# Questions and Answers on a Nanobody Against a GCN5-Related N-Acetyltransferase

The target is a GCN5-related N-acetyltransferase from Bifidobacterium, possibly one domain of the full protein: MAVHLLAFDGNRAVATCRFYADPDHSDQPGRYVIARLAVLPDAQGRGIGSQLLADAERRIAHSGGTIAAVHSENDHYKFYERRGYQLTDELYDDGRHGWLIKALI

The starting nanobody, its residues numbered sequentially along the chain: QVQLVETGGGLVQPGGSLKLSCAASGSTSGIYEMGWYRQAPGKQRELVATMTSNGSTRSEDSVKGRFTISRDNAKNTVYLQMNSLKPEDTAVYYCNAIVAGGIGYLYWGQGTQVTVSS

The two are predicted to dock like this:
Amino acid sequence: MAVHLLAFDGNRAVATCRFYADPDHSDQPGRYVIARLAVLPDAQGRGIGSQLLADAERRIAHSGGTIAAVHSENDHYKFYERRGYQLTDELYDDGRHGWLIKALI
Amino acid sequence: QVQLVETGGGLVQPGGSLKLSCAASGSTSGIYEMGWYRQAPGKQRELVATMTSNGSTRSEDSVKGRFTISRDNAKNTVYLQMNSLKPEDTAVYYCNAIVAGGIGYLYWGQGTQVTVSS
Repeated sequence: MAVHLLAFDGNRAVATCRFYADPDHSDQPGRYVIARLAVLPDAQGRGIGSQLLADAERRIAHSGGTIAAVHSENDHYKFYERRGYQLTDELYDDGRHGWLIKALI
Repeated sequence: QVQLVETGGGLVQPGGSLKLSCAASGSTSGIYEMGWYRQAPGKQRELVATMTSNGSTRSEDSVKGRFTISRDNAKNTVYLQMNSLKPEDTAVYYCNAIVAGGIGYLYWGQGTQVTVSS
């Protein structure tokens, strides 16, 4: 079951994401996927995406989750790496996409 | 840039049906997912249903069996068929789109009002 989050700036819904237990890594029961992180174009560059990502991580941790996983295009690996994610060996499309993971405390 | 226009809202009696449409225009080739959200007065906007570009769908439990998301063959328009409508379905319904780009780009329509009067 996915949990859907929206971030608001006043009455504007400026960002979204969702998270769910990772169905493809059931041998890692504390692993959650954070997916569909997206921000309005005119709201980019204000830290909203990173704030919503951190909120999802806190909610995962409160649910007993220990690993957050994201799937990213390679031009955004650094966004996640700066936020404590580590690129894994699960790479696709000649390295254009891949999974990154972060241990949650 | 993506523009989304919702149509099909209106007033309906409990038990009735409506079909909402959301037409996407602009730079639509990168759309990874489209979806429907709703917002009742005094409540937070909540997800109703989503469809990915490959056709996978999800619906929230409160609408399963009653609401169906679909699209036309061109993938530029998504629909929400709403059956067995209840007063608690009364809300402004918003279409959204997510365009791939690392951190995705989020777009919303202006919304269409659905009112289910007892």

The structures here are computed, and every change in binding is a prediction rather than a measurement.

## 1. Y107R

Problem: The starting nanobody is the first template. Y107 lies near the end of its CDR3. Is Y107R an upgrade over the template for binding?

Solution: No, it's a predicted downgrade, and a large one. In the template, the Y107 ring rests against P41 of the target. For R107 the model gives no reliable placement, so its new contacts are unknown. A likely reason is that a charged, flexible arginine is a poor substitute for an aromatic ring beside a proline. The template stays as it was.

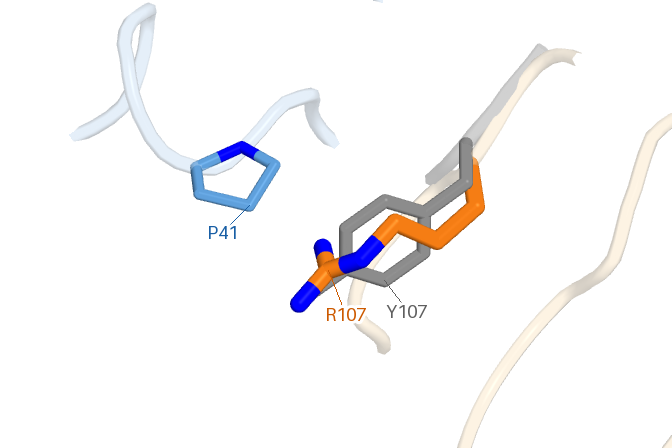
Close-up of Y107R, with the old side chain in gray, the new one in orange and target residue P41 in blue. In every panel, a dashed line is a polar contact in that particular model; the description keeps to bonds found in a majority of the models.

## 2. L106D

Problem: L106 is the CDR3 residue just before Y107. Is L106D likely to hurt the interaction with the target?

Solution: Yes, it is predicted to hurt it badly. L106 sits among A15, T16, A38, V39 and L40 of the target, and its backbone hydrogen-bonds with the backbone of V39. No dependable pose is available for D106. The probable problem is polarity: aspartate brings a negative charge to a mostly greasy patch that gives it no obvious partner. The edit is dropped.

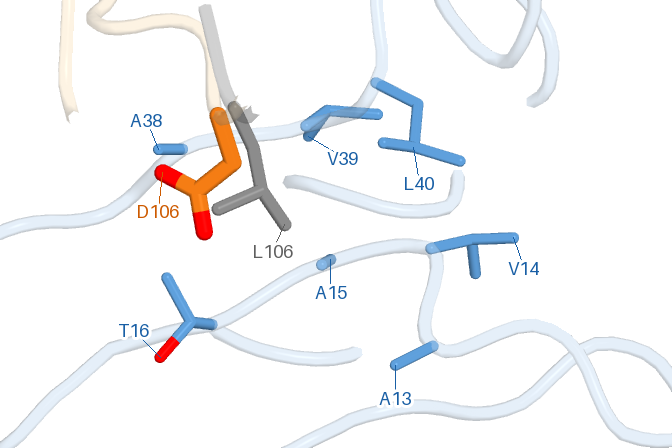
Close-up of L106D, the variant laid onto the earlier design's pose, with target residues including A15, A38, V39 and L40.

## 3. A100D

Problem: A100 sits early in CDR3, close to E73 of the target. Does A100D reduce binding to the target?

Solution: No, it is predicted to increase it, by a clear step. The contacts don't explain why. A100 only grazes E73, and D100 has no lasting contact with the target in this model. An acid near the acidic E73 might even look unpromising, so the gain is best taken as a prediction without a visible cause. The template now carries A100D.

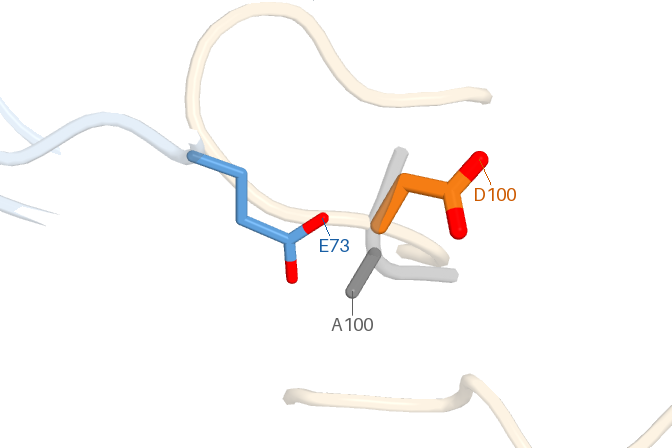
Close-up of A100D, with target residue E73.

## 4. Y32D

Problem: Y32 is in CDR1. It leans on R36 of the target in the starting model, but has no lasting contact in the current template. Is it correct to say that the Y32D variant outperforms the template in binding the target?

Solution: Correct; it is predicted to outperform it clearly. D32 itself makes only a light contact with R36. More changes around it: D100 of the binder now forms a salt bridge with R36, the backbone of G101 hydrogen-bonds with that of E73, and the backbone of G104 gains a hydrogen bond to Q44. A plausible reading is that more negative charge near the positive R36 suits this corner. Y32D joins A100D in the template.

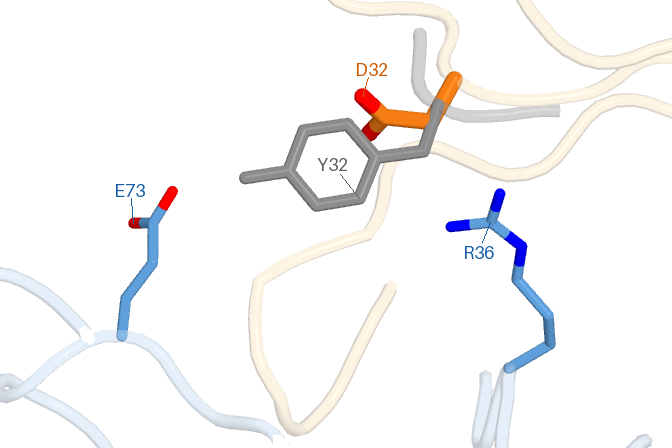
Close-up of Y32D, with target residues R36 and E73.

## 5. T28V + T52S

Problem: This step makes two edits at once, T28V in CDR1 and T52S in CDR2. Is T28V + T52S an upgrade over the template for binding?

Solution: Yes, the pair is a predicted upgrade, and a plain one. Residue 28 has no lasting contact with the target as either threonine or valine. At position 52, threonine only brushes R36, while S52 hydrogen-bonds to it. Nearby, R58 of the binder now lies against R18 of the target. The new hydrogen bond may contribute, but the edits were never separated, so neither can be given the credit. Both enter the template, alongside Y32D and A100D.

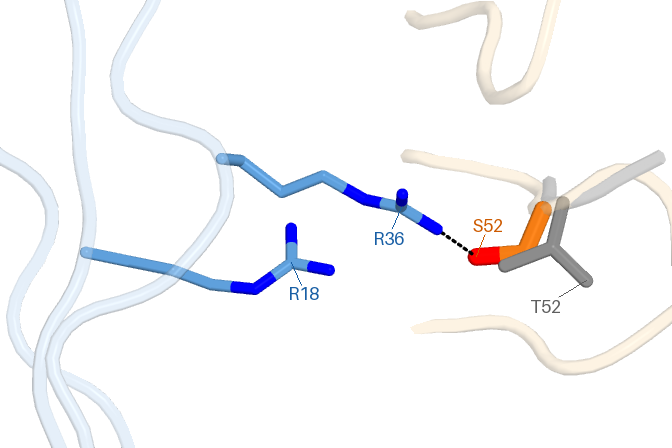
Close-up of T52S, with target residues R18 and R36.

## 6. I98L

Problem: I98 is at the start of CDR3, and leucine is its isomer, equally greasy and equal in size. Is I98L likely to hurt the interaction with the target?

Solution: Yes, a large loss is predicted. I98 nestles against R36 and A38 of the target. L98 keeps R36 but trades A38 for T16, and R58 of the binder loses its contact with R18. Since size and greasiness are unchanged, the difference probably lies in where the side chain branches. The template keeps I98.

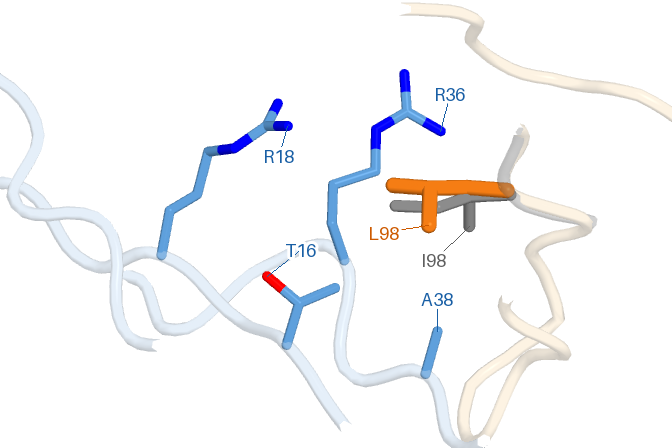
Close-up of I98L, with target residues T16, R18, R36 and A38.

## 7. E33Y

Problem: E33 is a CDR1 residue facing two target arginines, R18 and R36. Does E33Y reduce binding to the target?

Solution: Yes, it is predicted to reduce it greatly. E33 forms salt bridges with both arginines and also lies against R36. Y33 keeps only the contact with R36. D32 picks up a salt bridge to R36, but D100 loses its own, S52 loses its hydrogen bond to R36, and R58 leaves R18. The likely cause is charge: neutral tyrosine cannot pair with two arginines as glutamate does. The edit is not kept.

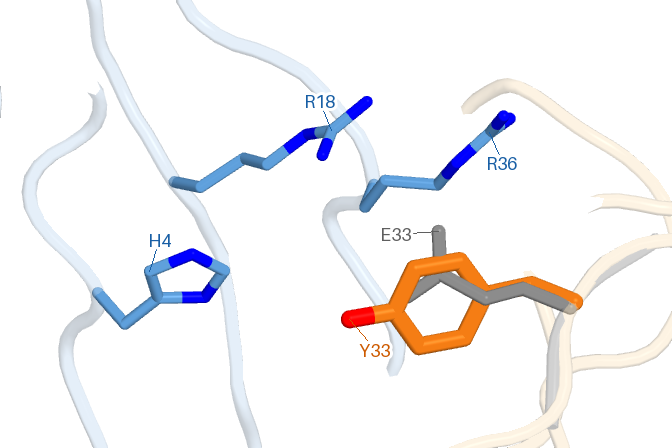
Close-up of E33Y, with target residues H4, R18 and R36.

## 8. L106I

Problem: Position 106 is tried again, this time with a greasy residue of the same size. Is it correct to say that the L106I variant outperforms the template in binding the target?

Solution: Incorrect; it is predicted to underperform by a wide margin. I106 still touches T16, A38, V39 and L40 of the target and keeps the backbone pairing with V39. Only the contact with A15 is gone. That small loss hardly accounts for so large a drop, though it hints that side-chain shape matters here as well as greasiness. L106 remains.

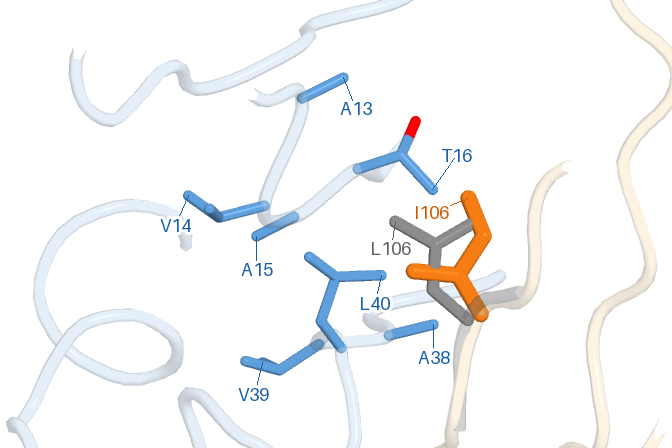
Close-up of L106I, with target residues including A15, T16, A38, V39 and L40.

## 9. L106R

Problem: The same CDR3 position now receives a long, positively charged side chain. Is L106R an upgrade over the template for binding?

Solution: No, it's a predicted downgrade, again a large one. The leucine's contacts with A15, T16, A38, V39 and L40 are known from the template, but the model cannot place R106 with any certainty. The simplest inference is that a positive charge is as unwelcome as a negative one on this mostly nonpolar surface. The template is unchanged.

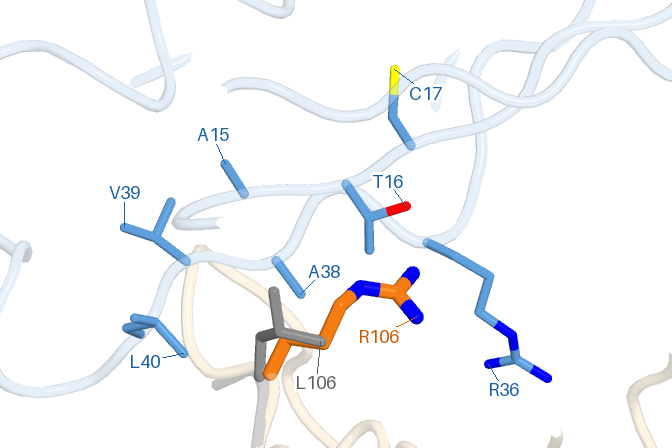
Close-up of L106R, the variant laid onto the earlier design's pose, with target residues including A15, R36, A38 and V39.

## 10. R58S + L106R

Problem: L106R returns, now joined by R58S in CDR2, which removes a positive charge close to R18 of the target. Is R58S + L106R likely to hurt the interaction with the target?

Solution: Yes, the pair is predicted to hurt it severely. In the template, R58 lies against R18 despite their like charges, and L106 fills its greasy site. Neither S58 nor R106 can be located reliably. L106R alone also fared very badly, so it probably weighs heavily here, and removing the charge at 58 does not rescue it. What R58S would do by itself remains unknown. Neither edit is carried forward.

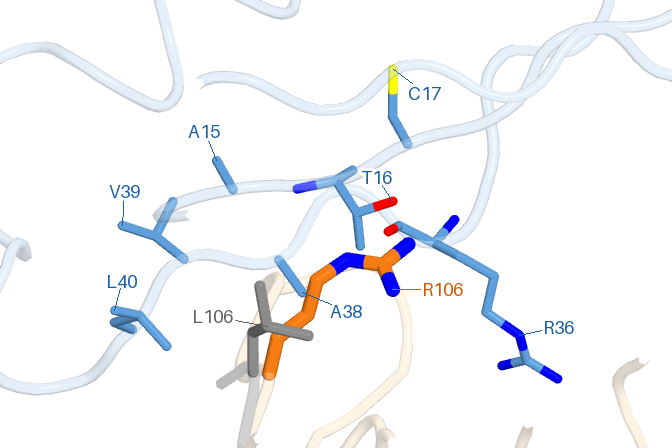
Close-up of L106R from the paired edit, laid onto the earlier design's pose, with target residues including A15, R36, A38 and V39.

## 11. R58H

Problem: R58 in CDR2 is now edited alone, to the smaller, aromatic histidine. Does R58H reduce binding to the target?

Solution: No, predicted binding holds at about the same level. R58 rests against R18 of the target; H58 leaves it and makes only a faint contact with H4. Losing the arginine's contact may cost little because it sets two positive charges side by side. With no predicted gain, the template keeps R58.

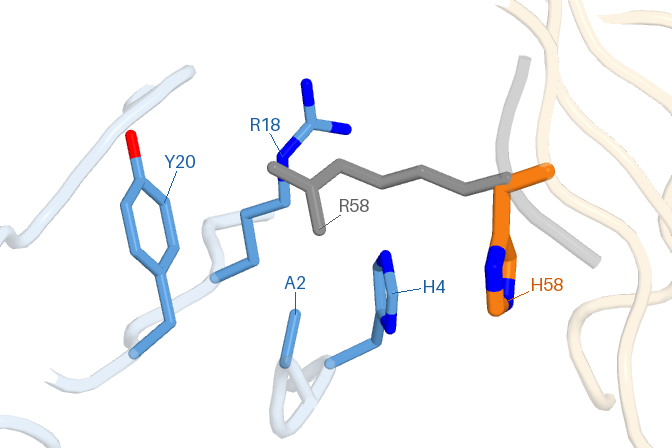
Close-up of R58H, with target residues A2, H4, R18 and Y20.

## 12. G102S

Problem: G102 is in the middle of CDR3, where serine would add a small polar side chain. Is it correct to say that the G102S variant outperforms the template in binding the target?

Solution: Incorrect; it is predicted to underperform, plainly though not drastically. S102 keeps the glycine's backbone hydrogen bond to Y80 of the target, adds one to S72, and touches both residues. R58 also reaches Y20. Against this, neighboring G101 loses its backbone hydrogen bonds with E73 and H76. The added side chain may disturb the loop enough to outweigh its own new contacts. G102 stays.

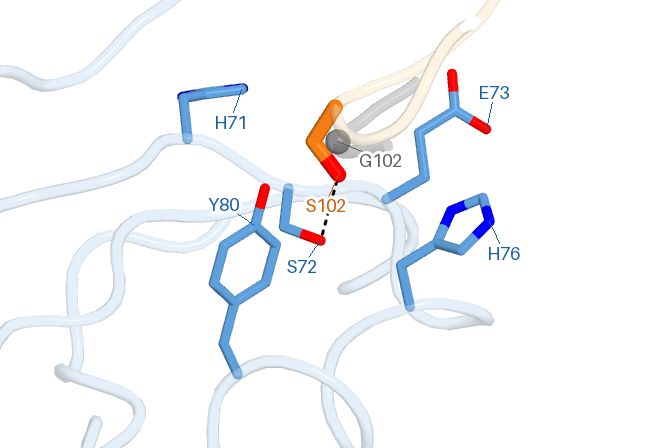
Close-up of G102S, with target residues H71, S72, E73, H76 and Y80.

## 13. I103F

Problem: I103 is a greasy CDR3 residue, and phenylalanine is greasy too, but larger and aromatic. Is I103F an upgrade over the template for binding?

Solution: No, it's a predicted downgrade of large size. I103 sits against L37, H76, F79 and Y80 of the target. F103 gives up Y80, reaches V39, and gains a backbone hydrogen bond to H76. Elsewhere, D100 loses its salt bridge with R36, and G101 loses its hydrogen bonds with E73 and H76. The bulkier ring may simply be too large to fit without shifting the loop. I103 is retained.

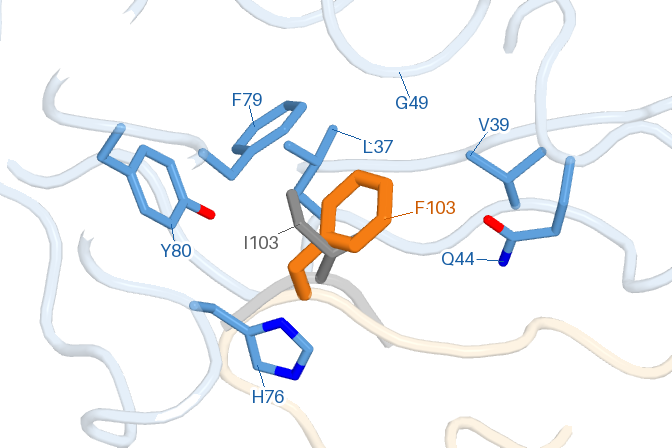
Close-up of I103F, with target residues including L37, V39, H76, F79 and Y80.

## 14. L106F + Y107P

Problem: Two adjacent CDR3 residues change together: L106 to a larger aromatic, and Y107 to proline. Is L106F + Y107P likely to hurt the interaction with the target?

Solution: Yes, strong harm is predicted. The template has L106 in its greasy site, paired with V39 through the backbone, and Y107 against P41. The model settles on no clear position for either replacement. Proline lacks the tyrosine's ring and phenylalanine is bulkier than leucine, so either could be at fault; the step cannot tell them apart. Both edits are set aside.

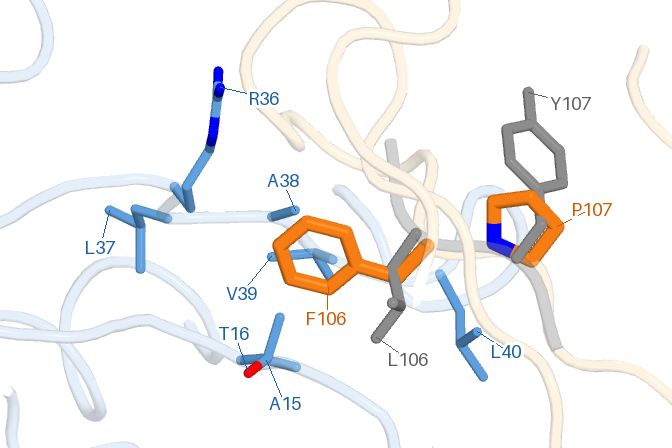
Close-up of L106F + Y107P, the variant laid onto the earlier design's pose, with target residues including A15, L37, A38 and V39.

## 15. G104S

Problem: G104 is a CDR3 glycine that meets the target through its backbone. Does G104S reduce binding to the target?

Solution: Yes, it is predicted to reduce it greatly. S104 keeps the backbone pairing with L37 and V39 and touches A38, but loses the backbone hydrogen bond to Q44. D32 gains a salt bridge with R36 while D100 loses one, and G101 gives up its hydrogen bonds with E73 and H76. Even a small side chain may be too much where the backbone lies this close to the target. The glycine stays.

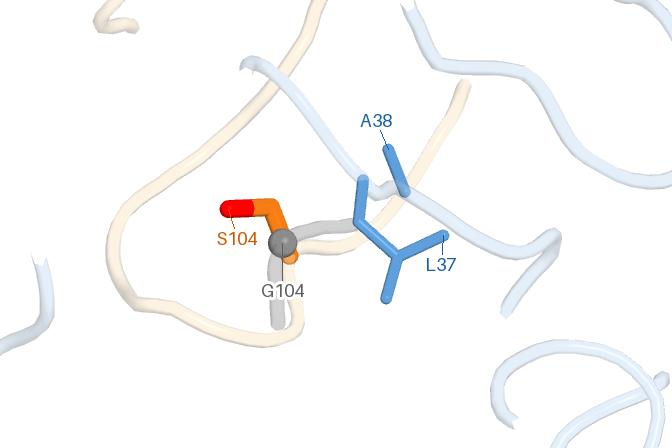
Close-up of G104S, with target residues L37 and A38.

## 16. I98Y + G101Y

Problem: Two CDR3 positions receive tyrosine together, I98 and G101. Is it correct to say that the I98Y + G101Y variant outperforms the template in binding the target?

Solution: Incorrect; it is predicted to fall far short. I98 touches R36 and A38 of the target, while G101 hydrogen-bonds through its backbone with E73 and H76. Neither tyrosine has a trustworthy modelled position. Two large rings in place of a medium-sized side chain and a glycine probably crowd the interface, but their effects cannot be separated. The template is left alone.

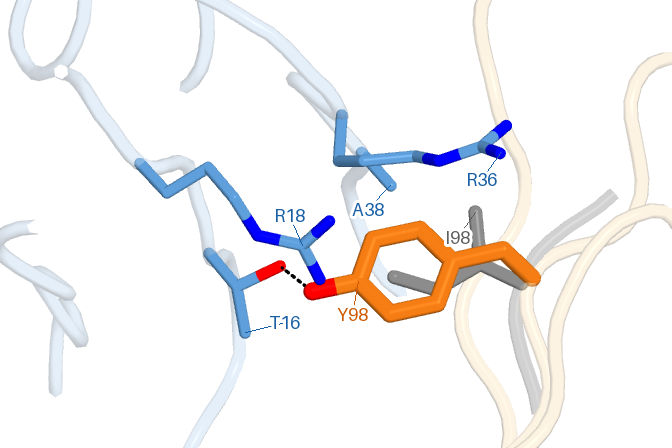
Close-up of I98Y, with target residues T16, R18, R36 and A38.

## The overall best design

The best design is the template reached at step 5. It carries T28V, Y32D, T52S and A100D, and is predicted to bind far better than the starting nanobody.

The final nanobody: QVQLVETGGGLVQPGGSLKLSCAASGSVSGIDEMGWYRQAPGKQRELVATMSSNGSTRSEDSVKGRFTISRDNAKNTVYLQMNSLKPEDTAVYYCNAIVDGGIGYLYWGQGTQVTVSS

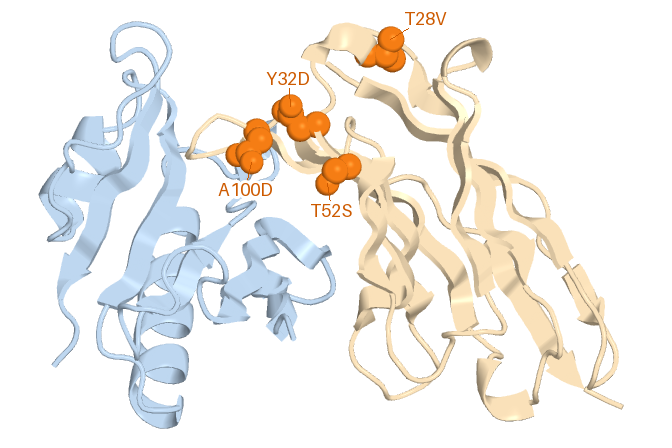
The whole final complex, with the target in pale blue, the binder in pale orange and the side chains that differ from the start as orange spheres.

## What this target wants from a binder

The predictions favor a CDR3 that is greasy where it is buried and bare where its backbone does the work. L106 is the clearest case: aspartate, arginine and even isoleucine each fare far worse alone, so leucine is the residue to keep against A15, T16, A38, V39 and L40. I98 and I103 also look shape-sensitive, since leucine at 98 and phenylalanine at 103 are both costly. At 107, a tyrosine beside P41 is favored over arginine; proline was tried only together with L106F, so its own effect is uncertain.

Glycine is favored at 102 and 104, where serine costs binding even when it adds contacts. G101 probably belongs with them, though it was tested only alongside I98Y.

Around the target's R36, the predictions favor acidic and small polar groups. E33 should keep its negative charge, which also serves R18. D32 and D100 each came with a gain, although the contacts do not explain the one at 100. S52 offers R36 a hydrogen bond, but its benefit is not separated from that of T28V. Position 58 is more tolerant, with arginine and histidine predicted to be about equal.

What to avoid, then, is charge at 106, extra bulk at 103, side chains on the glycines at 102 and 104, and loss of the acid at 33. The framework contacts from Y37, R45, L47 and W108, and that of Y105 in CDR3, were never varied, so their importance is still an open question.